The binder covered a largely hydrophobic surface of its target, a Mycobacteriales protein annotated as "Twin-arginine translocation pathway signal". On one side of this surface lay helices rich in aromatic and aliphatic side chains, on the other lay strands, and a few charged residues bordered it.

Target sequence: MAAAGTAYATVYRDDVATSAESAHDVVAAADDGTVALLSYSPKSLDADLAKGQSHLTGQFLTYYKEFTTKVVKPAATENNVETKAQVIRSAVSRLSADDAQVLSFVNQSTTSKTKPEPELTSSSVKISLQRVNGEWLISSFDPV

Starting minibinder, 77 residues: SNIFYALFYAFILPFPNPSTMKRKIKFFVELAKGESEEEIEELERALRRMIRRDIDDPEEVEALEKFLEKLMKEARQ

Computed backbone of the complex, before any changes:
Amino acid sequence: MAAAGTAYATVYRDDVATSAESAHDVVAAADDGTVALLSYSPKSLDADLAKGQSHLTGQFLTYYKEFTTKVVKPAATENNVETKAQVIRSAVSRLSADDAQVLSFVNQSTTSKTKPEPELTSSSVKISLQRVNGEWLISSFDPV
Amino acid sequence: SNIFYALFYAFILPFPNPSTMKRKIKFFVELAKGESEEEIEELERALRRMIRRDIDDPEEVEALEKFLEKLMKEARQ
Repeated sequence: MAAAGTAYATVYRDDVATSAESAHDVVAAADDGTVALLSYSPKSLDADLAKGQSHLTGQFLTYYKEFTTKVVKPAATENNVETKAQVIRSAVSRLSADDAQVLSFVNQSTTSKTKPEPELTSSSVKISLQRVNGEWLISSFDPV
Repeated sequence: SNIFYALFYAFILPFPNPSTMKRKIKFFVELAKGESEEEIEELERALRRMIRRDIDDPEEVEALEKFLEKLMKEARQ
């Protein structure tokens, strides 16, 4: 039964490594995407918004493009808005082959022309992700 | 509803001035066109909360809420 044992060990090991790799990739995608979506400055605005866009898929990507064009770019330019985000804690709450959810606690620091003192805010976010062509991309941001 | 998954993103991005708030209001009211009355009412409540959270001046709050009310009336036609 050496051939059968070898096939089992190979298949089982690949499944475990794939699951662990998927969990790591999901958390990294959620954390990196969250920081990108919630961080930008006037000095690098176009690059910041493009970076946020690269983490997104589906209808959220469509709305992000329109919202950033119509709201974020004018606001950041007119009021010199700068915001930086940091993921304090995150955890996978659901994981399947092509869908995942991550719960995150996120801090933001925001300044603007009219409020130069940093304003600190915290949020609890449920991040939904979809696997698209081997990449984990954010499909929604929801309250917890 | 599809319109609300983007709303939370806009909610946690603070832009504390009236001109930016008008841009947010216009954006979401346009997205709400053709949605159910229940979804439109929920959006209006969420936008009023955002105005009151982000805008300190009571006169500006009142003006923005009237602006929202006008746009929501037009969207319901």

All structures and binding outcomes described here came from computational prediction, and none was measured.

In the starting model, the binder's first helix set F8 against target V125, F141, D142 and P143. Binder Y9 lay among target L37, L38, F60, Y64 and F67, hydrogen-bonding to the L37 backbone. A loop led into the binder's second helix, where F27 rested on target E66, F67, K70 and V71, and binder R23 formed a salt bridge with target E78. Each variant was made from, and compared with, the best design so far, called the reference.

## Variant 1: I12L

I12L, in the first helix, ranked worse than the starting design. Isoleucine had rested against target L38 and F141, whereas leucine only grazed target Q108. The binder shifted, and its Y5 lost target Q59, F60 and Y63. In this setting, moving a side-chain branch seemed enough to unseat the helix.

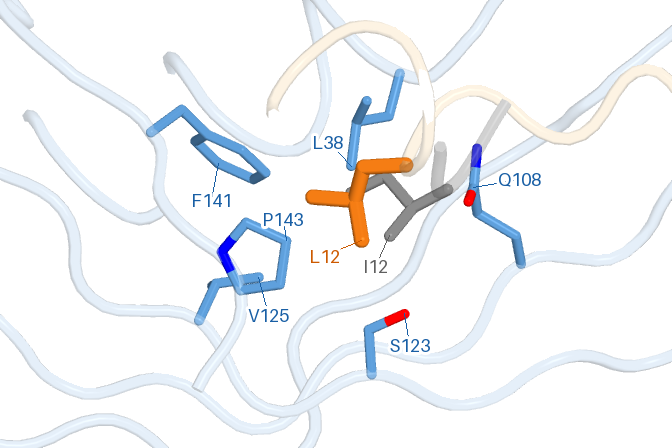
I12L, with the old side chain in gray, the new one in orange, and target residues including L38, Q108 and F141 in blue. In every panel, a dashed line is a polar contact in that particular model; the text goes by what most predictions agree on, which may be fewer bonds.

## Variant 2: F8L/F27M

F8L/F27M was predicted to be severely damaging. Binder F8 had covered the target's strands and F27 its helical side, and without these rings the binder could not be placed reliably. Leucine and methionine are hydrophobic but lack a broad, flat face, which may have mattered at either site.

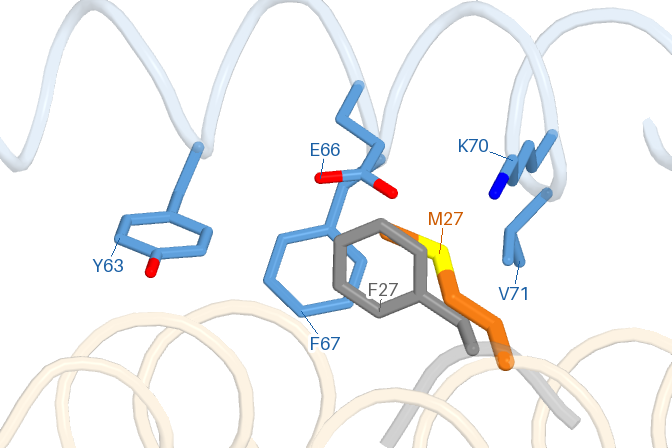
F27M with target Y63, E66, F67, K70 and V71.

## Variant 3: N17D/D54H

The predicted effect of N17D/D54H was negative. Binder loop residue 17 only brushed target N79 in either form, and residue 54, in the third helix, had no consistent partner. Binder Y5 lost target Q59 and Y63, but the local contacts offered no explanation.

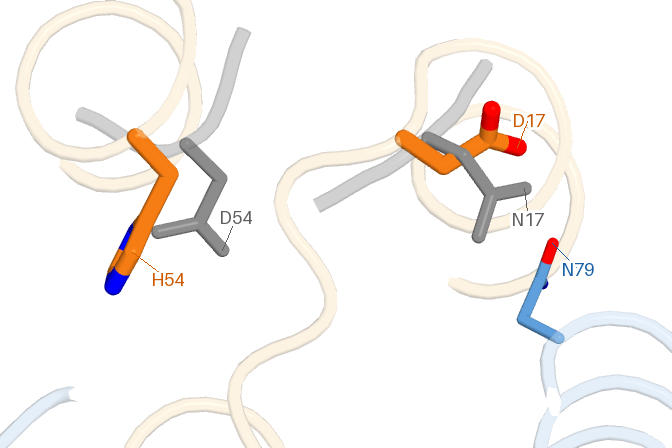
N17D and D54H, shown with target N79.

## Variant 4: Y5M

Y5M ranked better and became the reference. Methionine met the same target residues from the first helix as tyrosine had: Q59, F60 and Y63. A flexible hydrophobic chain may have fitted against those rings more comfortably, although the unchanged partners left the reason open.

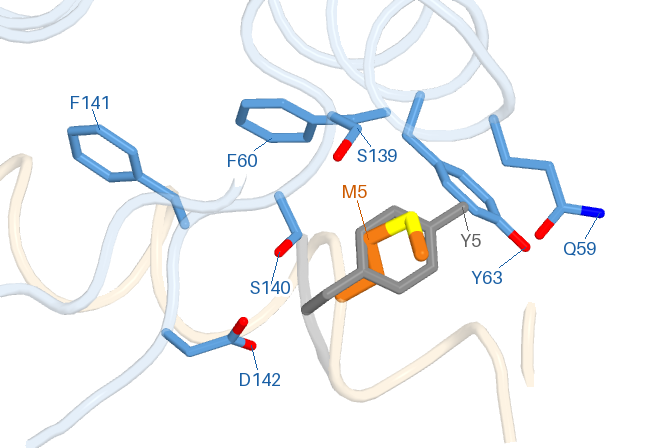
Y5M with target residues including Q59, F60 and Y63.

## Variant 5: N17R/D56E

N17R/D56E, both in binder loops, was expected to hurt badly. Arginine turned glancing contacts into packing against target N79 and a hydrogen bond to target T114. Glutamate, however, did not keep the salt bridge from binder D56 to target K115, despite carrying the same charge. That loss may have outweighed the gains, but the substitutions were not separated.

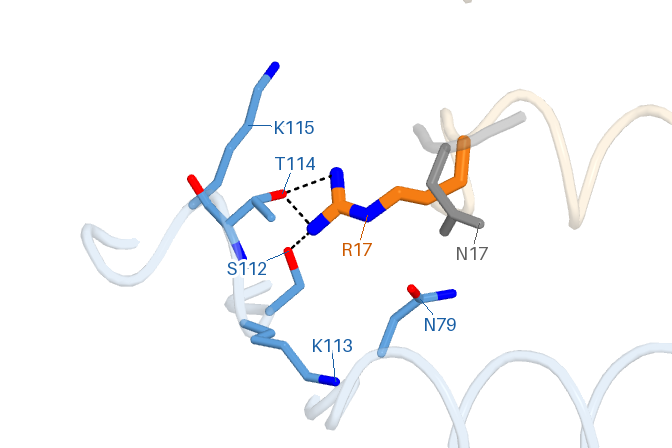
N17R with target residues including N79, T114 and K115.

## Variant 6: A10R

A10R ranked worse. The small alanine in the first helix had sat against target F67, while arginine found no lasting contact. The binder moved, and its F8 gave up target V125 and D142 and picked up F60. There was probably too little room for a long, charged side chain in the original arrangement.

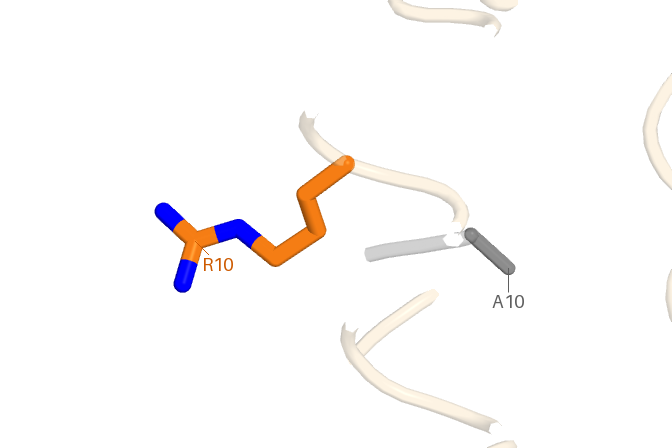
A10R, with the old binder laid onto the new pose and no target residue near enough to draw.

## Variant 7: N2Q/F15Y

For N2Q/F15Y, the predicted effect was strongly negative. Glutamine near the start of the first helix kept only a faint contact with target Y63. In the loop, tyrosine retained target V81 but exchanged Y40, V72 and A75 for N79, S112 and a hydrogen bond to T114. The binder shifted, and its Y9 lost the hydrogen bond to target L37. The added hydroxyl may have drawn the loop toward polar partners, though N2Q could also have contributed.

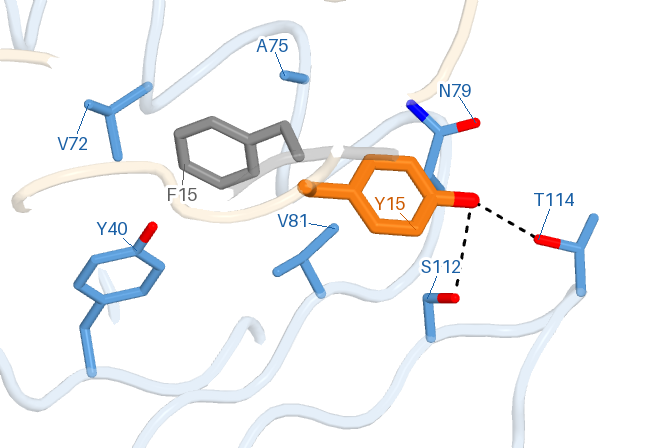
F15Y with target residues including Y40, N79, V81 and T114.

## Variant 8: F8I

F8I ranked far worse. Phenylalanine had spanned target V125, F141, D142 and P143, and isoleucine held none of them consistently. Binder M5 also lost target Y63, and binder Y9 lost target F60. Hydrophobicity alone appeared insufficient here, presumably because a shorter, beta-branched side chain could not match the reach of the ring.

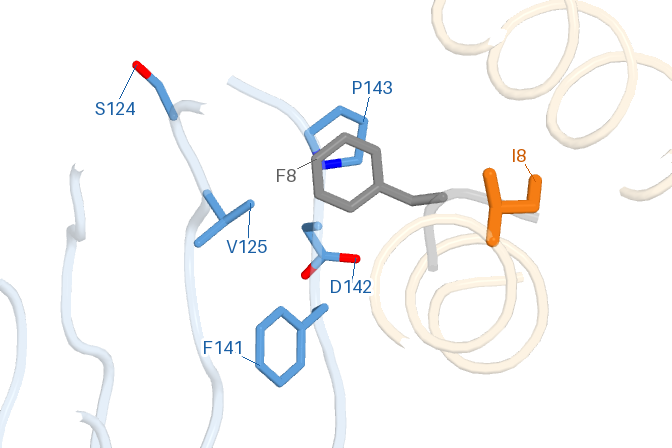
F8I with target S124, V125, F141, D142 and P143.

## Variant 9: I12L/F15S

I12L/F15S was predicted to be advantageous, and both substitutions joined Y5M in the reference. This time leucine preserved the contacts of isoleucine with target L38 and F141, along with a hydrogen bond from its backbone to target Q108. Serine gave up the hold of F15 on target Y40, V72, A75 and V81. Around them, binder Y9 gained target F141, binder L13 traded target Y40 for F67, and binder P16 reached target S112.

Removing the bulky loop residue may have let its neighbors settle differently. Since I12L alone had ranked worse, its effect may have depended on F15S or on the methionine now at position 5, or F15S may simply have outweighed its cost.

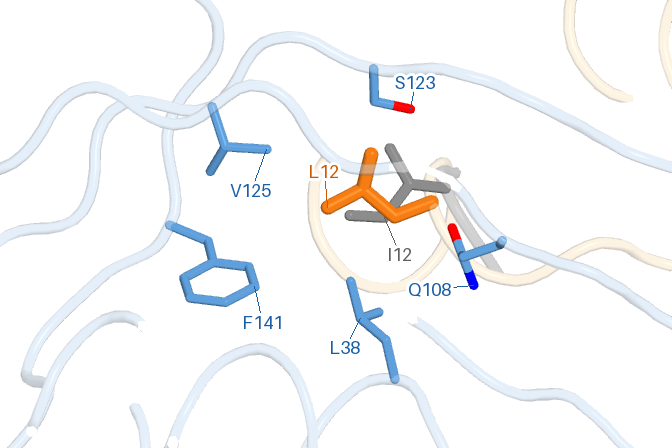
I12L with target L38, Q108, S123, V125 and F141.

## Variant 10: F27V

F27V was predicted to be highly damaging. The ring had lain across target E66, F67, K70 and V71, and with valine no dependable binding arrangement emerged. An aromatic ring can cover both hydrophobic residues and the aliphatic stems of charged ones, and valine was probably too short to anchor the second helix that way.

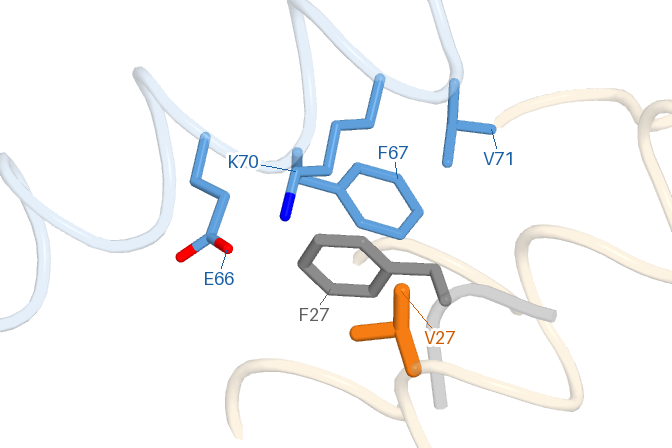
F27V with target E66, F67, K70 and V71.

## Variant 11: M5R/Y9R

M5R/Y9R ranked far worse. Binder M5 had contacted target Q59, F60 and Y63, while binder Y9 had sat among the target's leucines and aromatic rings, bonded to the L37 backbone. The binder shifted, leaving both arginines against target P143 alone. The cost of burying charge on such a nonpolar surface was a likely cause, with each substitution's share unknown.

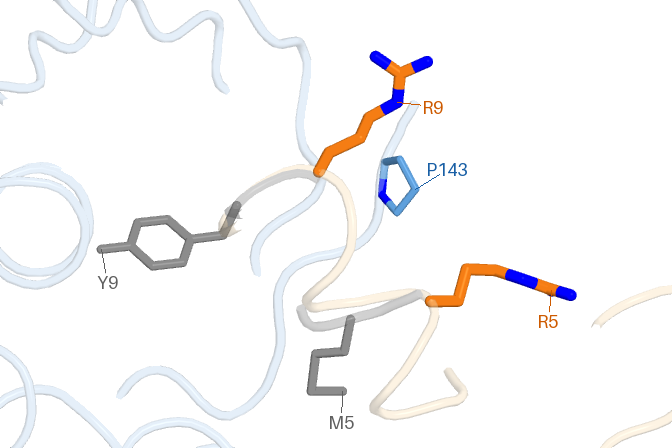
M5R and Y9R with target P143, the old binder laid onto the new pose.

## Variant 12: P16V/R23G

P16V/R23G had a large negative predicted effect. Valine kept the loop's contacts with target V81 and S112. Glycine in the second helix lost target P74 and the salt bridge to E78, and scarcely reached V71. Those losses made R23G the likelier cause, especially as glycine destabilizes helices, but removing the proline could also have loosened the loop.

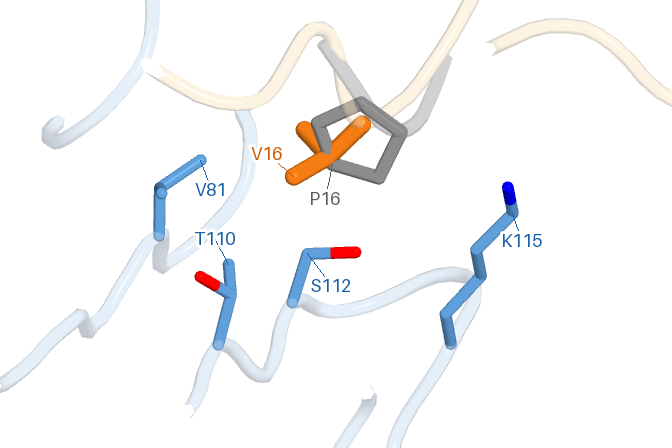
P16V with target V81, T110, S112 and K115.

## Variant 13: N2P

N2P was expected to hurt considerably. Proline still touched target Y63, but binder M5 exchanged target Q59 for S140, binder Y9 lost target F141, and binder P16 lost target S112. Asparagine often caps the start of a helix, so proline may have altered how this one began. The modest contact changes did not explain so large a drop.

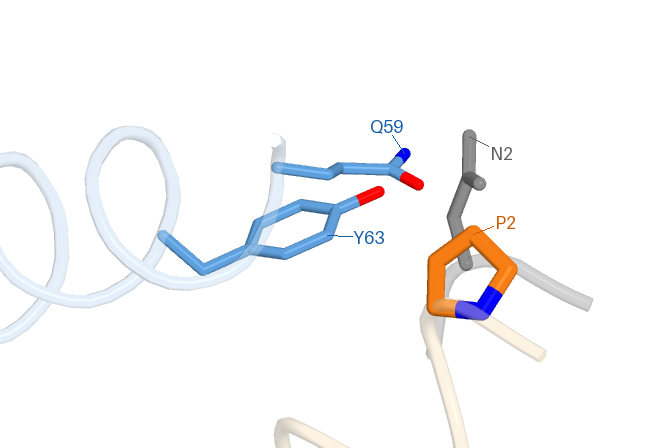
N2P with target Q59 and Y63.

## Variant 14: P14G

P14G was expected to help and was carried into the reference. Proline had touched target T110, whereas glycine had no persistent partner. Binder M5 gained target S140, and binder N17 loosened its contact with target N79. These changes did not account for the gain; perhaps a freer backbone eased the turn from the first helix into the loop.

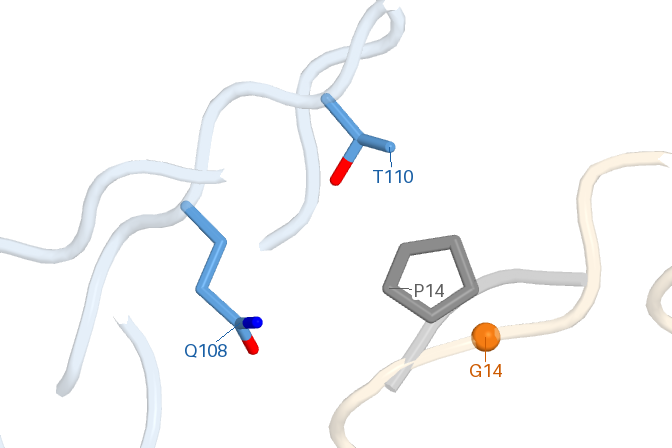
P14G with target Q108 and T110.

## Variant 15: F8V/Y9M

F8V/Y9M ranked worse. Valine retained target F141, D142 and P143 but lost V125. Methionine stayed against target F60, Y64 and F67, but lost L37, L38 and F141, and had no hydroxyl for the hydrogen bond. Both hydrophobic replacements seemed to fill their sites only partly, and either could have been responsible.

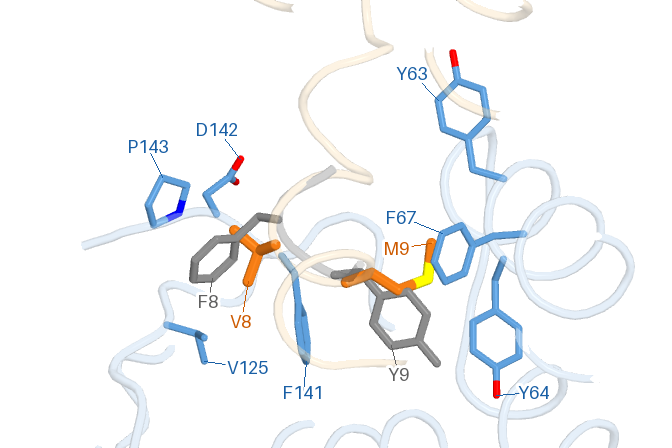
F8V and Y9M with target residues including Y64, F67, V125 and F141.

## Variant 16: L7R

The predicted effect of L7R was strongly negative. Neither side chain at this first-helix position made a sustained contact with the target. Elsewhere, binder F28 lost target F67 and binder M5 lost target S140, although contacts formed with target N79 and K115. Leucine may have supported the binder's own helical packing, which would make the damage indirect.

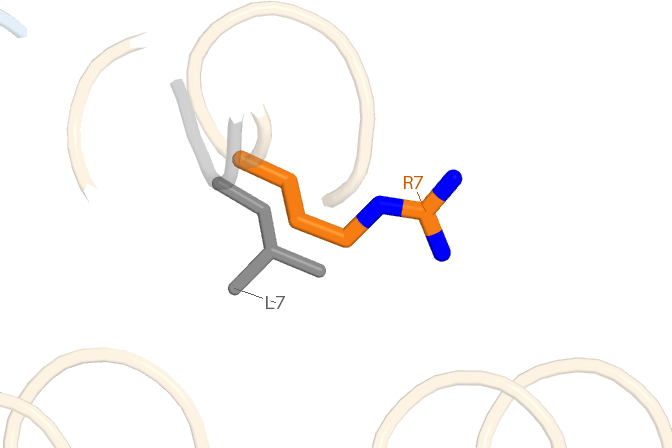
L7R, with no target residue close enough to be shown.

## Variant 17: L13W

L13W was predicted to be damaging. At the end of the first helix, leucine had contacted target L38 and F67. Tryptophan kept F67, added target V71, V72 and A75, and hydrogen-bonded to target Y40, but left L38, while binder M5 lost target S140. The larger ring may have fitted less well despite touching more of the surface.

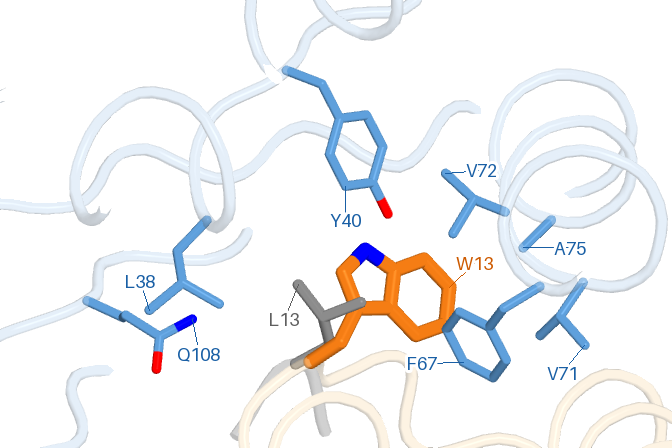
L13W with target residues including L38, Y40, F67 and V71.

## Variant 18: L7R/N17D

L7R/N17D ranked far worse. Arginine again had no stable target partner, while aspartate turned a marginal contact with target N79 into packing and a hydrogen bond. Binder K24 lost target V71. Because L7R alone had been very damaging in the same reference, it probably explained this result, and the new hydrogen bond brought no rescue.

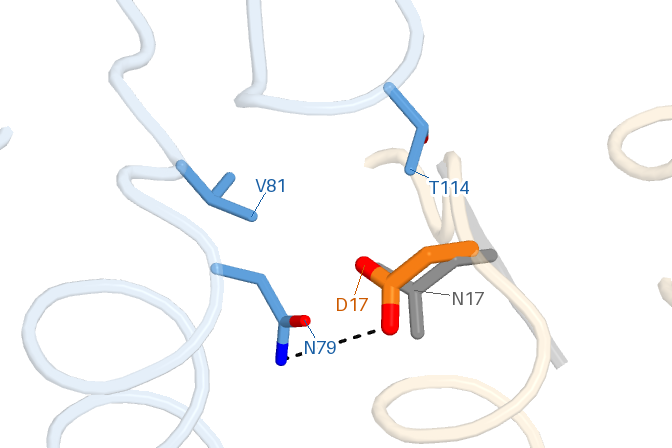
N17D with target N79, V81 and T114.

## The resulting design

The best design carried Y5M/I12L/P14G/F15S. It ranked far better than the start, and its interface was predicted with confidence.

Final sequence: SNIFMALFYAFLLGSPNPSTMKRKIKFFVELAKGESEEEIEELERALRRMIRRDIDDPEEVEALEKFLEKLMKEARQ

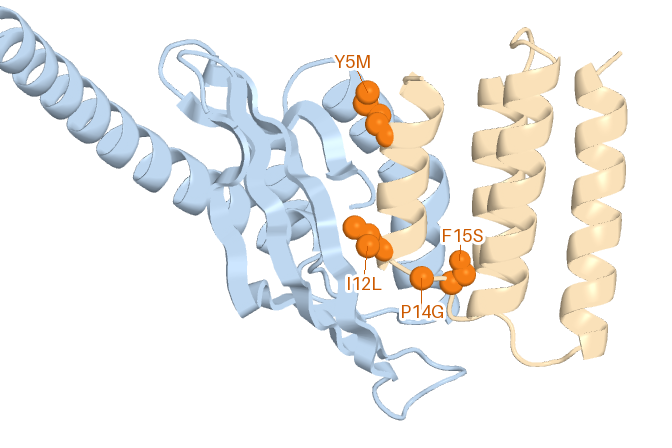
The whole final complex, with the target in pale blue, the binder in pale orange and the side chains that differ from the start as orange spheres.

The predictions favored a binder built around aromatic anchors: F8 against target V125, F141 and P143; Y9 in the hydrophobic cluster, hydrogen-bonded to the target L37 backbone; and F27 across target E66, F67 and K70. Single substitutions supported the need for binder F8 and F27, whereas Y9 was changed only in pairs.

Around these anchors, the favored binder had methionine at 5, a small alanine at 10 and leucine at 13, with leucine at 12 succeeding only alongside S15 and M5. Glycine was preferred to proline at 14, and asparagine to proline at 2. The salt bridges from binder R23 to target E78 and from binder D56 to target K115 appeared worth keeping, though neither was tested alone.

The predictions disfavored shrinking the aromatic anchors, placing tryptophan at 13, and putting arginine at hydrophobic positions of the first helix, even at L7 outside the interface. They also gave little reason to pursue extra hydrogen bonds to target N79 or T114, since the variants that gained them all ranked far worse.